# Tuning an antibody against WhiB, one side chain at a time

The target was the transcription factor WhiB from Streptosporangiaceae, possibly one domain of it: MTYRSTHSNGHPAFLSAEQVRSRLGGATSLPECVYDPELHTGPRRTIESAEQRAAREQVAREVCADCALRRRCGRYALSVRPSSGVWAGRTAAEIGETTSRVESLEVA

The starting binder was an antibody Fv, its heavy (H:) and light (L:) chains each numbered sequentially: VH: QVQLVQSGAEVKKPGASVKVSCKASGYNFLLYEINWVRQAPGQGLEWMGDINPIIDDTQYDKKFQGRVTMTRDTSISTAYMELSRLRSDDTAVYYCARDYSLGPDYGGMDVWGQGTTVTVSS VL: DIQMTQSPSFLSASVGDRVTITCRASQGISNYLAWYQQKPEKAPKRLIYAASSLSSGVPSRFSGSGSGTEFTLTISSLQPEDFATYYCQQDLLYPDTFGQGTKLEIK

Predicted starting complex, target first:
């Protein structure tokens, strides 16, 4: 089964330099995730076990932890509301939980 | 009114730790990141790190990595900064400051605490 | 790390003067730059954000301009209460960095 994610179109690992500038606030260099997109978004032609996915995501979190663009990427991810992948050191599920909490606070 | 109120001055010996608190009021604590910035006597401002209060996510300047811990207690709208293995050149005023964490805002730190003086001397 | 260099480090000027402080980033930071004013024994106060946007409650004699690597804070007519140290700061890339400061003294 091939892993496929439509949200990966917006992930920084797949953005051009121009898109990184426009969407992440003008960084002059590409983030490290560009050099290994499948680490952050999952393998394209492989089925992952839950254990394999967790291990991959942990490595992706560590790469993001060293990313100088992480603050901008994190804010960008909240606006994108991804369904999968690791963005700014967080999974899509964690980002979705954060987005839901923020929306709840703004309504209240 | 929006304000950040910090804990009082501390005098410490080298090798000790200090934990400074920063209590937020007048706004929704979860909507802003808290930054910690220090200023040694007669010197400029030095960013130490930040914390996102929703998910307890932190980023530290590498010169403090391994010695600093930033935490928060969302139930009392309070952020904390703990610096360990203190040395004399850690003598400074430590500030907390908020930065808007939602959306594409270009913010900087719009509200600052009053500062906490930490003196490290033998 | 992005180095922020302010110029001048020290400035003496008279009430009514137009004062210009510059800030240079070691690499492009778009408009992710803020200006702060700090009076002795006080916390910094944000004057300008996003390079040119005036913070609420800040007098209109303060203005900011620039983008990329070169930024300017201008005080159009210096007042006695403007005696302070001024800092620029970038927040595009971790770690956040400040300029070394410009101390403004009024003659």
């Amino acid at each position: 089964m091939t892993y496929r994610s439509t949200h990966s179109n917006g992930h920084p690992a797949f953005l051009s330099a121009e898109q990184v500038r426009s969407r992440l606030g003008g960084a002059t260099s590409l983030p490290e995730c560009v050099y290994d997109p499948e680490l952050h978004t999952g393998p394209r032609r492989t089925i992952e076990s839950a254990e394999q996915r967790a291990a991959r995501e942990q490595v992706a979190r560590e790469v993001c932890a060293d990313c100088a663009l992480r603050r901008r990427c994190g804010r960008y991810a909240l606006s994108v509301r991804p369904s999968s992948g690791v963005w700014a050191g967080r999974t899509a599920a964690e980002i979705g939980e954060t987005t839901s909490r923020v929306e709840s606070l703004e309504v209240a | 009114q929006v304000q950040l109120v910090q804990s009082g001055a501390e005098v410490k010996k080298p090798g000790a730790s200090v934990k400074v608190s920063c209590k937020a009021s007048g706004y929704n604590f979860l909507l802003y990141e808290i930054n910690w910035v220090r200023q040694a006597p007669g010197q400029g401002l030095e960013w130490m790190g930040d914390i996102n209060p929703i998910i307890d996510d932190t980023q530290y300047d590498k010169k403090f990595q391994g010695r600093v811990t930033m935490t928060r207690d969302t139930s009392i709208s309070t952020a904390y900064m703990e610096l360990s293995r203190l040395r004399s050149d850690d003598t400074a005023v430590y500030y907390c400051a908020r930065d808007y964490s939602l959306g594409p805002d270009y913010g900087g730190m719009d509200v600052w605490g009053q500062g906490t003086t930490v003196t490290v001397s033998s | 790390d992005i180095q922020m260099t302010q110029s001048p480090s020290f400035l003496s000027a008279s009430v009514g003067d137009r004062v210009t402080i510059t800030c240079r980033a070691s690499q492009g930071i778009s408009n992710y730059l803020a200006w702060y004013q700090q009076k002795p024994e006080k916390a910094p106060k944000r004057l300008i954000y996003a390079a040119s946007s005036l913070s609420s409650g800040v007098p209109s004699r303060f203005s900011g301009s620039g983008s990329g690597t070169e930024f300017t804070l201008t005080i159009s007519s210096l007042q006695p209460e403007d005696f302070a140290t001024y800092y620029c700061q970038q927040d595009l890339l971790y770690p956040d960095t400040f300029g070394q400061g410009t101390k403004l003294e009024i003659k």

Every structure and every change in binding described here was computed, not measured.

## The heavy chain's second and third loops

The first round changed H: isoleucine 54 to leucine, in CDR-H2. The isoleucine rested against a target helix at Thr98, Arg101 and Val102, and its backbone hydrogen-bonded to Arg101. With this mutation, predicted binding improved, and the variant became the baseline.

H:Leu54 kept the backbone bond, but its packing narrowed to Arg101, so the contacts alone did not explain the gain. Leucine branches farther from the backbone than isoleucine does, which may have let the loop sit more comfortably against the helix.

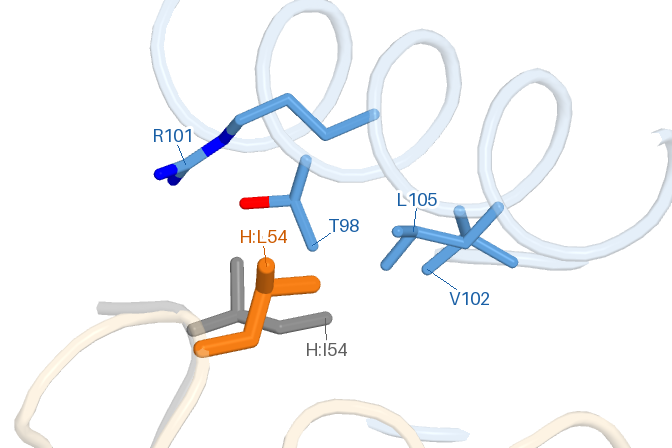
H: isoleucine 54 to leucine, with the old side chain in gray, the new one in orange, and target residues Thr98, Arg101, Val102 and Leu105 in blue. Here and below, any dashes link polar atoms that lie close in one sampled model; some don't hold up in repeat predictions, and the text doesn't count them.

Round two changed H: proline 104 to aspartate, at a CDR-H3 position that had no consistent contact with the target. The computed change in binding was negligible, and the baseline kept its proline.

The aspartate only grazed the target's Arg72, forming no salt bridge. Elsewhere, H:Asn35 lost its hydrogen bond to target Arg71, and L:Leu92 traded target Gly26 for Ala27. In this setting, an extra negative charge near an arginine apparently offered no net benefit.

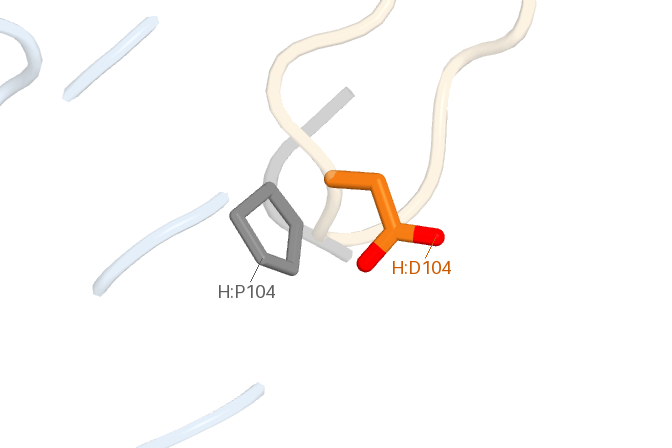
H: proline 104 to aspartate, with no target residue near enough to be drawn.

## Around the target's Ala68 to Arg75

Round three took L: leucine 93 to glycine, in CDR-L3. The leucine lay against Ala68 and Leu69 in a target loop. The binder bearing glycine was predicted to engage the target far less tightly than the baseline, and it was dropped.

No reliable bound arrangement emerged, leaving no new contacts to inspect. Glycine removes a hydrophobic side chain and makes the backbone more flexible, and either effect could have undermined the fit of this loop.

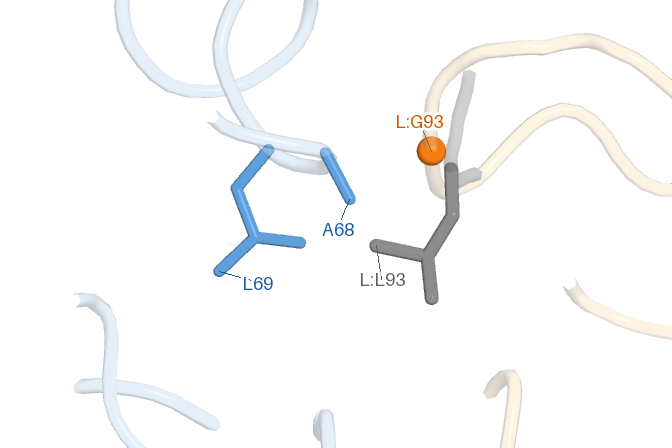
L: leucine 93 to glycine, beside target residues Ala68 and Leu69.

Round four changed H: aspartate 50 to arginine, in CDR-H2, where the aspartate formed a salt bridge with the target's Arg71. Once the arginine was in place, the modelled binder held the target more loosely, so the aspartate stayed.

H:Arg50 still touched Arg71, but now brought a positive charge up against another. H:Asp99 and L:Asp91 picked up salt bridges to Arg71, while hydrogen bonds from H:Asn35 to Arg71 and from H:Gln59 to target Arg70 disappeared. The new pairings probably could not make up for turning attraction into repulsion.

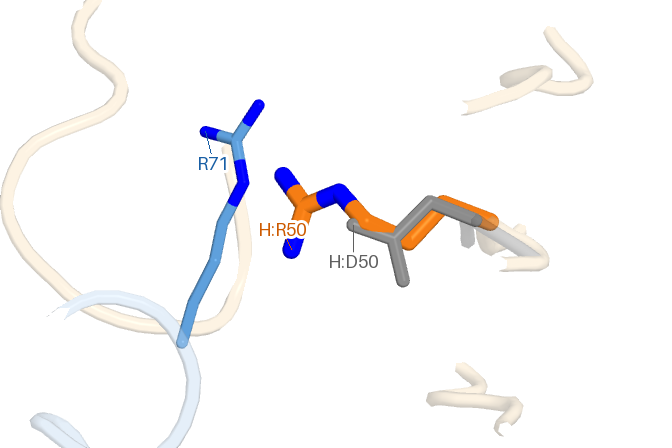
H: aspartate 50 to arginine, beside target residue Arg71.

In round five, the mutation was H: glycine 103 to lysine, at a CDR-H3 position that just brushed the target's Arg75. The computed verdict was a gain, and H:Lys103 joined H:Leu54 in the baseline.

The lysine itself made hardly any contact with Arg75 either. The difference appeared farther along the loop, where the backbone of H:Tyr106 formed hydrogen bonds to target Arg72 and Arg75. A positive side chain is no natural partner for arginines, so the benefit was plausibly indirect, with the replacement of a flexible glycine favoring a different loop shape.

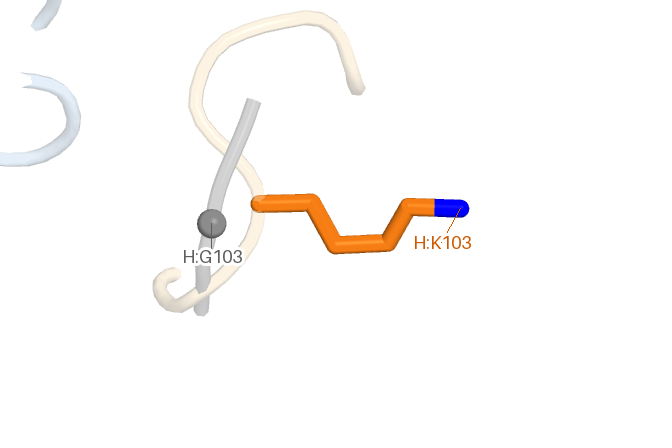
H: glycine 103 to lysine, with no target residue close enough to appear.

Round six changed L: tyrosine 94 to tryptophan, in CDR-L3. The tyrosine nestled against the target's Ala68, Arg70 and Arg71, and shared a backbone-to-backbone hydrogen bond with Ala68. The prediction suggested much poorer binding, and the tyrosine was retained.

Tryptophan preserved the interactions with Ala68 but lost the packing against the arginines. The hydrogen bonds from H:Gln59 to Arg70 and from H:Tyr106 to target Arg72 also went, although H:Leu31 gained contact with target Glu106. The larger ring system likely could not settle where tyrosine had fitted.

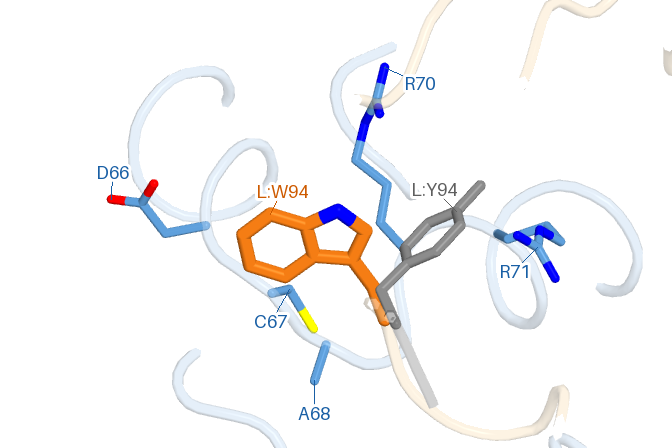
L: tyrosine 94 to tryptophan, among target residues Asp66, Cys67, Ala68, Arg70 and Arg71.

## The target's Leu105 and Arg71

Round seven moved to CDR-H1 and changed H: leucine 30 to methionine. The leucine made a hydrophobic contact with Leu105 on a target helix. Predicted binding was essentially unaffected, and the baseline stood.

Methionine only skimmed Leu105. Close packing at this spot may have contributed little, at least when another nonpolar side chain took the leucine's place.

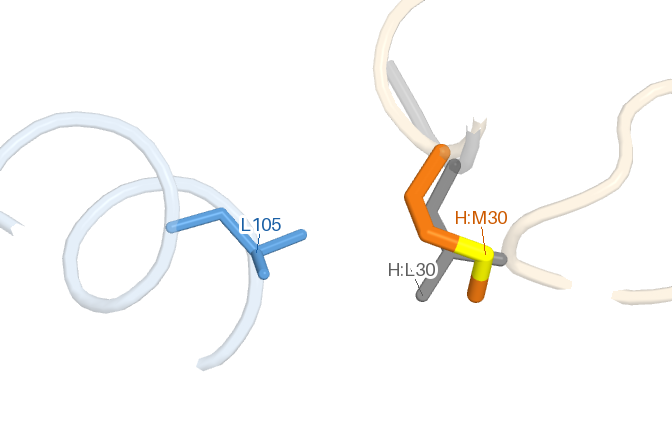
H: leucine 30 to methionine, beside target residue Leu105.

Round eight changed L: aspartate 96 to tryptophan, in CDR-L3. This aspartate was another salt-bridge partner of the target's Arg71. The computed change in binding was a decrease, so the mutation was set aside.

The tryptophan leaned against Arg71 but could not balance its charge. H:Asp99 switched its salt bridge from target Arg75 to Arg71, H:Glu33 lost its own bridge to Arg75, and H:Tyr106 lost its backbone bond to target Arg72. Replacing a small acid with a bulky ring seemed to disturb the wider network of charges.

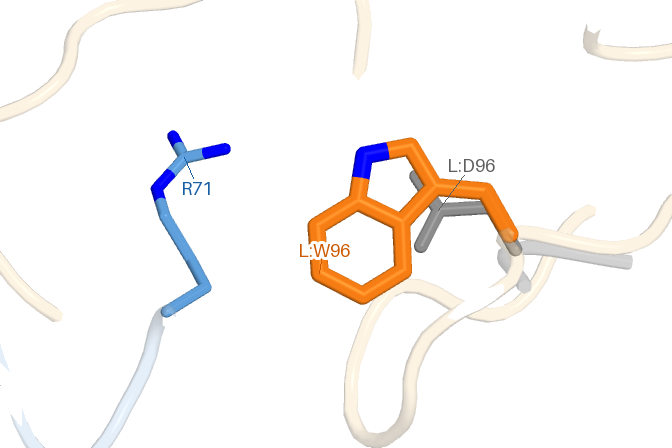
L: aspartate 96 to tryptophan, beside target residue Arg71.

## CDR-L1 and CDR-H2

Round nine took L: glutamine 27 to valine, in CDR-L1. The glutamine had no lasting contact with the target in this baseline. The binder bearing valine was expected to engage the target about as tightly as before, and the mutation was not carried forward.

Valine did pack against Ala27 and Thr28 in a target loop. That small patch perhaps buried too little surface to matter.

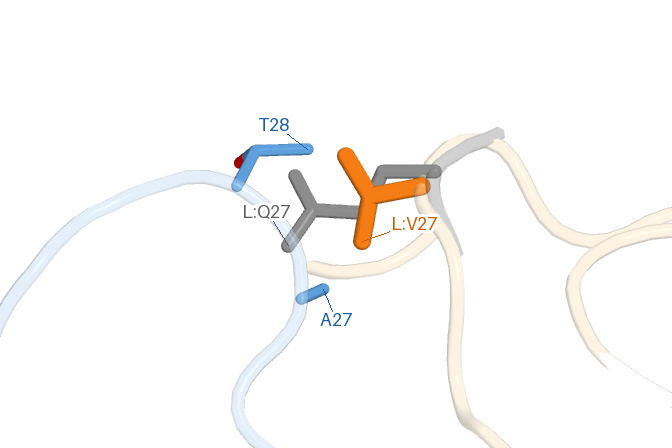
L: glutamine 27 to valine, beside target residues Ala27 and Thr28.

Round ten changed H: aspartate 57 to tyrosine, in CDR-H2, where the aspartate was salt-bridged to the target's Arg70. With tyrosine in place, the modelled binder held the target much as before, and the baseline kept the aspartate.

The tyrosine hydrogen-bonded to the backbone of target Gly89 and lay against Arg90 next door. Gone were the original salt bridge, the bridge from H:Glu33 to target Arg71, and the packing of L:Tyr94 against Arg70. The new interactions may have roughly paid for those losses.

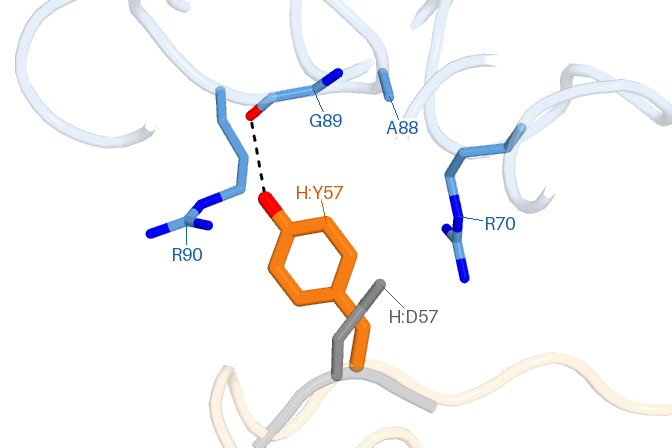
H: aspartate 57 to tyrosine, with target residues Arg70, Ala88, Gly89 and Arg90.

## Across the heavy-chain loops

Round eleven again changed H: proline 104 to aspartate, now next to H:Lys103. In this baseline, the proline rested against the target's Arg75 and made a backbone hydrogen bond to Arg72. The predicted verdict was a gain, and H:Asp104 entered the baseline.

The aspartate made only glancing contact with Arg75, and H:Tyr106 lost its backbone bonds to Arg72 and Arg75. L:Leu92 gained contact with Arg72 while leaving target Leu69. These contacts did not explain the improvement, though longer-range attraction to the arginines or a loop shape supported by the neighboring lysine might have. Only that lysine distinguished this background from round two, so the aspartate's value appeared to depend on it.

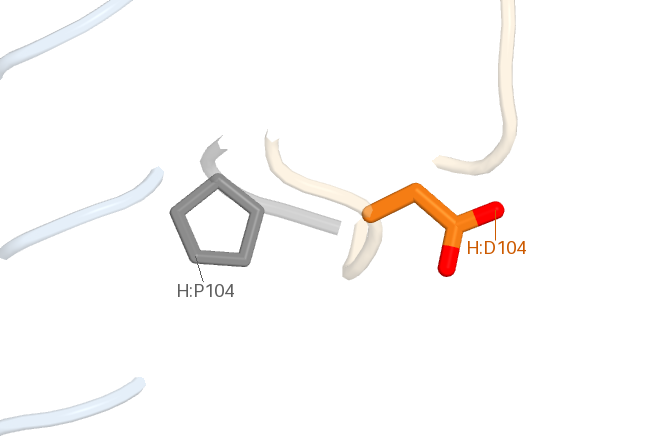
H: proline 104 to aspartate, with the old binder laid onto the new pose and no target residue near enough to be drawn.

Round twelve changed H: leucine 31 to asparagine, in CDR-H1. The leucine sat against Val102 and Leu105, about a turn apart on a target helix. The calculation suggested far poorer binding, and the leucine stayed.

The variant could not be placed on the target with confidence. Asparagine is roughly similar to leucine in shape, but it is polar, and this hydrophobic patch probably offered its amide nothing in exchange for shedding water.

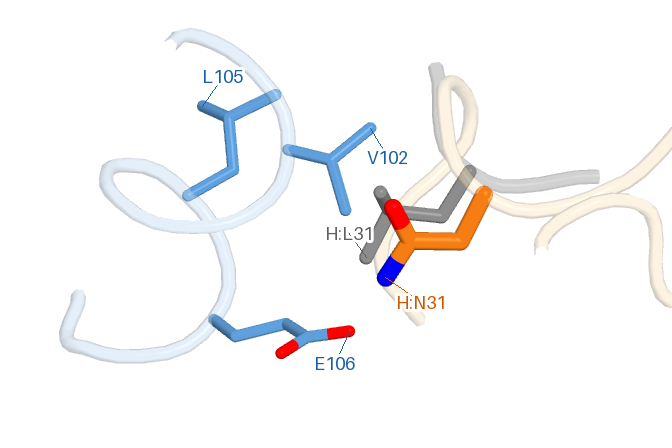
H: leucine 31 to asparagine, with target residues Val102, Leu105 and Glu106.

Round thirteen took H: aspartate 105 to glutamate, in CDR-H3, where the aspartate scarcely reached the target's Arg72. Predicted binding was largely unaffected, leaving the baseline as it was.

H:Glu105 made a hydrogen bond to Arg72 through its backbone. The charge was unchanged and the longer side chain found no salt bridge, which may be why the swap counted for so little.

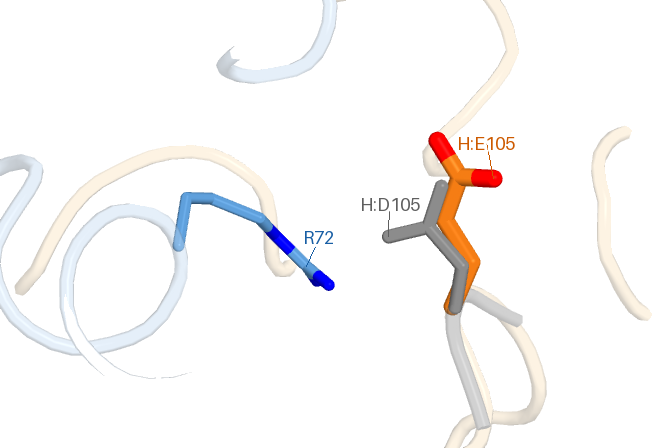
H: aspartate 105 to glutamate, beside target residue Arg72.

Round fourteen changed H: leucine 54 to tyrosine. This CDR-H2 leucine touched the target's Arg101 and hydrogen-bonded to it through the backbone. Once tyrosine was substituted, the binder was predicted to hold the target much more loosely, and the leucine was kept.

There was no trustworthy bound structure to examine. Since both isoleucine and leucine had been accommodated here, a long, rigid aromatic side chain may simply have been too large for the space beside the helix.

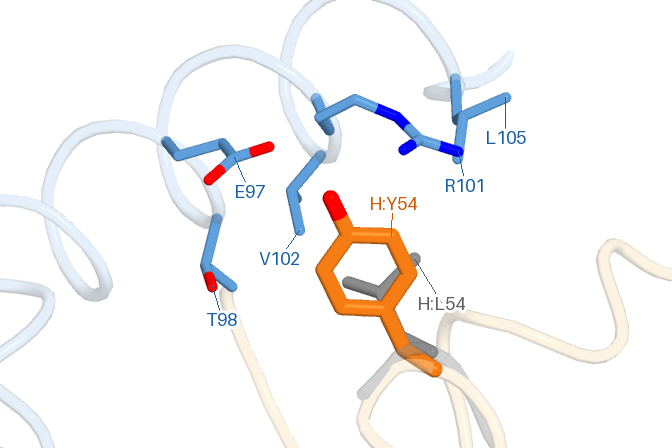
H: leucine 54 to tyrosine, with target residues Glu97, Thr98, Arg101, Val102 and Leu105.

## CDR-L3 at the target's Arg72

Round fifteen changed L: aspartate 91 to leucine. The aspartate formed a salt bridge with the target's Arg72, while its backbone hydrogen-bonded to Arg71 and Arg72. The computed change in binding was a large decrease, and the mutation was rejected.

L:Leu91 retained only the backbone bond to Arg71. A nonpolar side chain cannot pair with arginine's charge, and losing that hold on Arg72 was the likely cause.

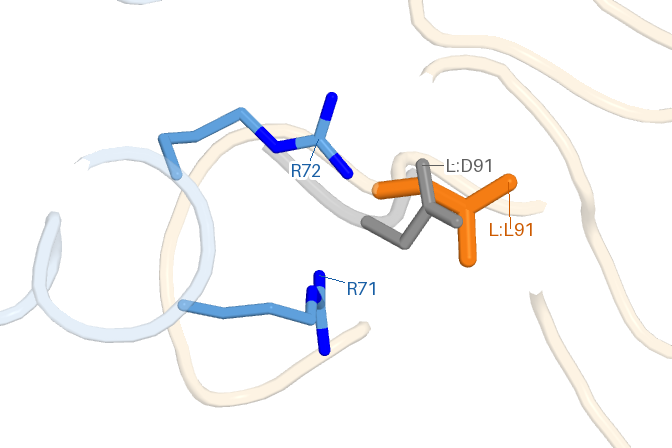
L: aspartate 91 to leucine, beside target residues Arg71 and Arg72.

## The whole interface

The best design overall carried three mutations: H: isoleucine 54 to leucine, H: glycine 103 to lysine and H: proline 104 to aspartate. It was predicted to bind far better than the start, with moderate confidence in the modelled interface.

Its sequence was: VH: QVQLVQSGAEVKKPGASVKVSCKASGYNFLLYEINWVRQAPGQGLEWMGDINPLIDDTQYDKKFQGRVTMTRDTSISTAYMELSRLRSDDTAVYYCARDYSLKDDYGGMDVWGQGTTVTVSS VL: DIQMTQSPSFLSASVGDRVTITCRASQGISNYLAWYQQKPEKAPKRLIYAASSLSSGVPSRFSGSGSGTEFTLTISSLQPEDFATYYCQQDLLYPDTFGQGTKLEIK

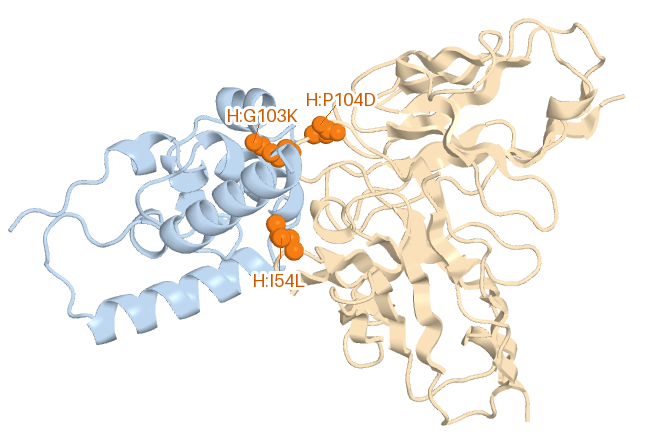
The whole final complex, with the target in pale blue, the binder in pale orange and the side chains that differ from the start as orange spheres.

## What WhiB wanted from a binder

The predictions favored acidic side chains facing the target's arginine-rich helix, particularly H:Asp50 and L:Asp96 at Arg71 and L:Asp91 at Arg72. H:Glu33 and H:Asp99 also formed salt bridges there, but were never mutated. The acid facing target Arg70 was more negotiable, since tyrosine could stand in for H:Asp57.

Around those charges, the predictions favored well-sized packing residues: L:Leu93 and L:Tyr94 around the target's Ala68, H:Leu31 on its Val102 and Leu105, and H:Leu54 against its Arg101. In CDR-H3, they preferred H:Lys103, which ended up against target Val102, together with H:Asp104. H:Leu30, H:Asp105 and L:Gln27 each tolerated the one replacement tried.

The changes to avoid, by the same predictions, were reversing or removing the charge of the aspartates paired with the target's Arg71 and Arg72, putting larger aromatics in place of H:Leu54 or L:Tyr94, cutting L:Leu93 down to glycine, and making H:Leu31 polar.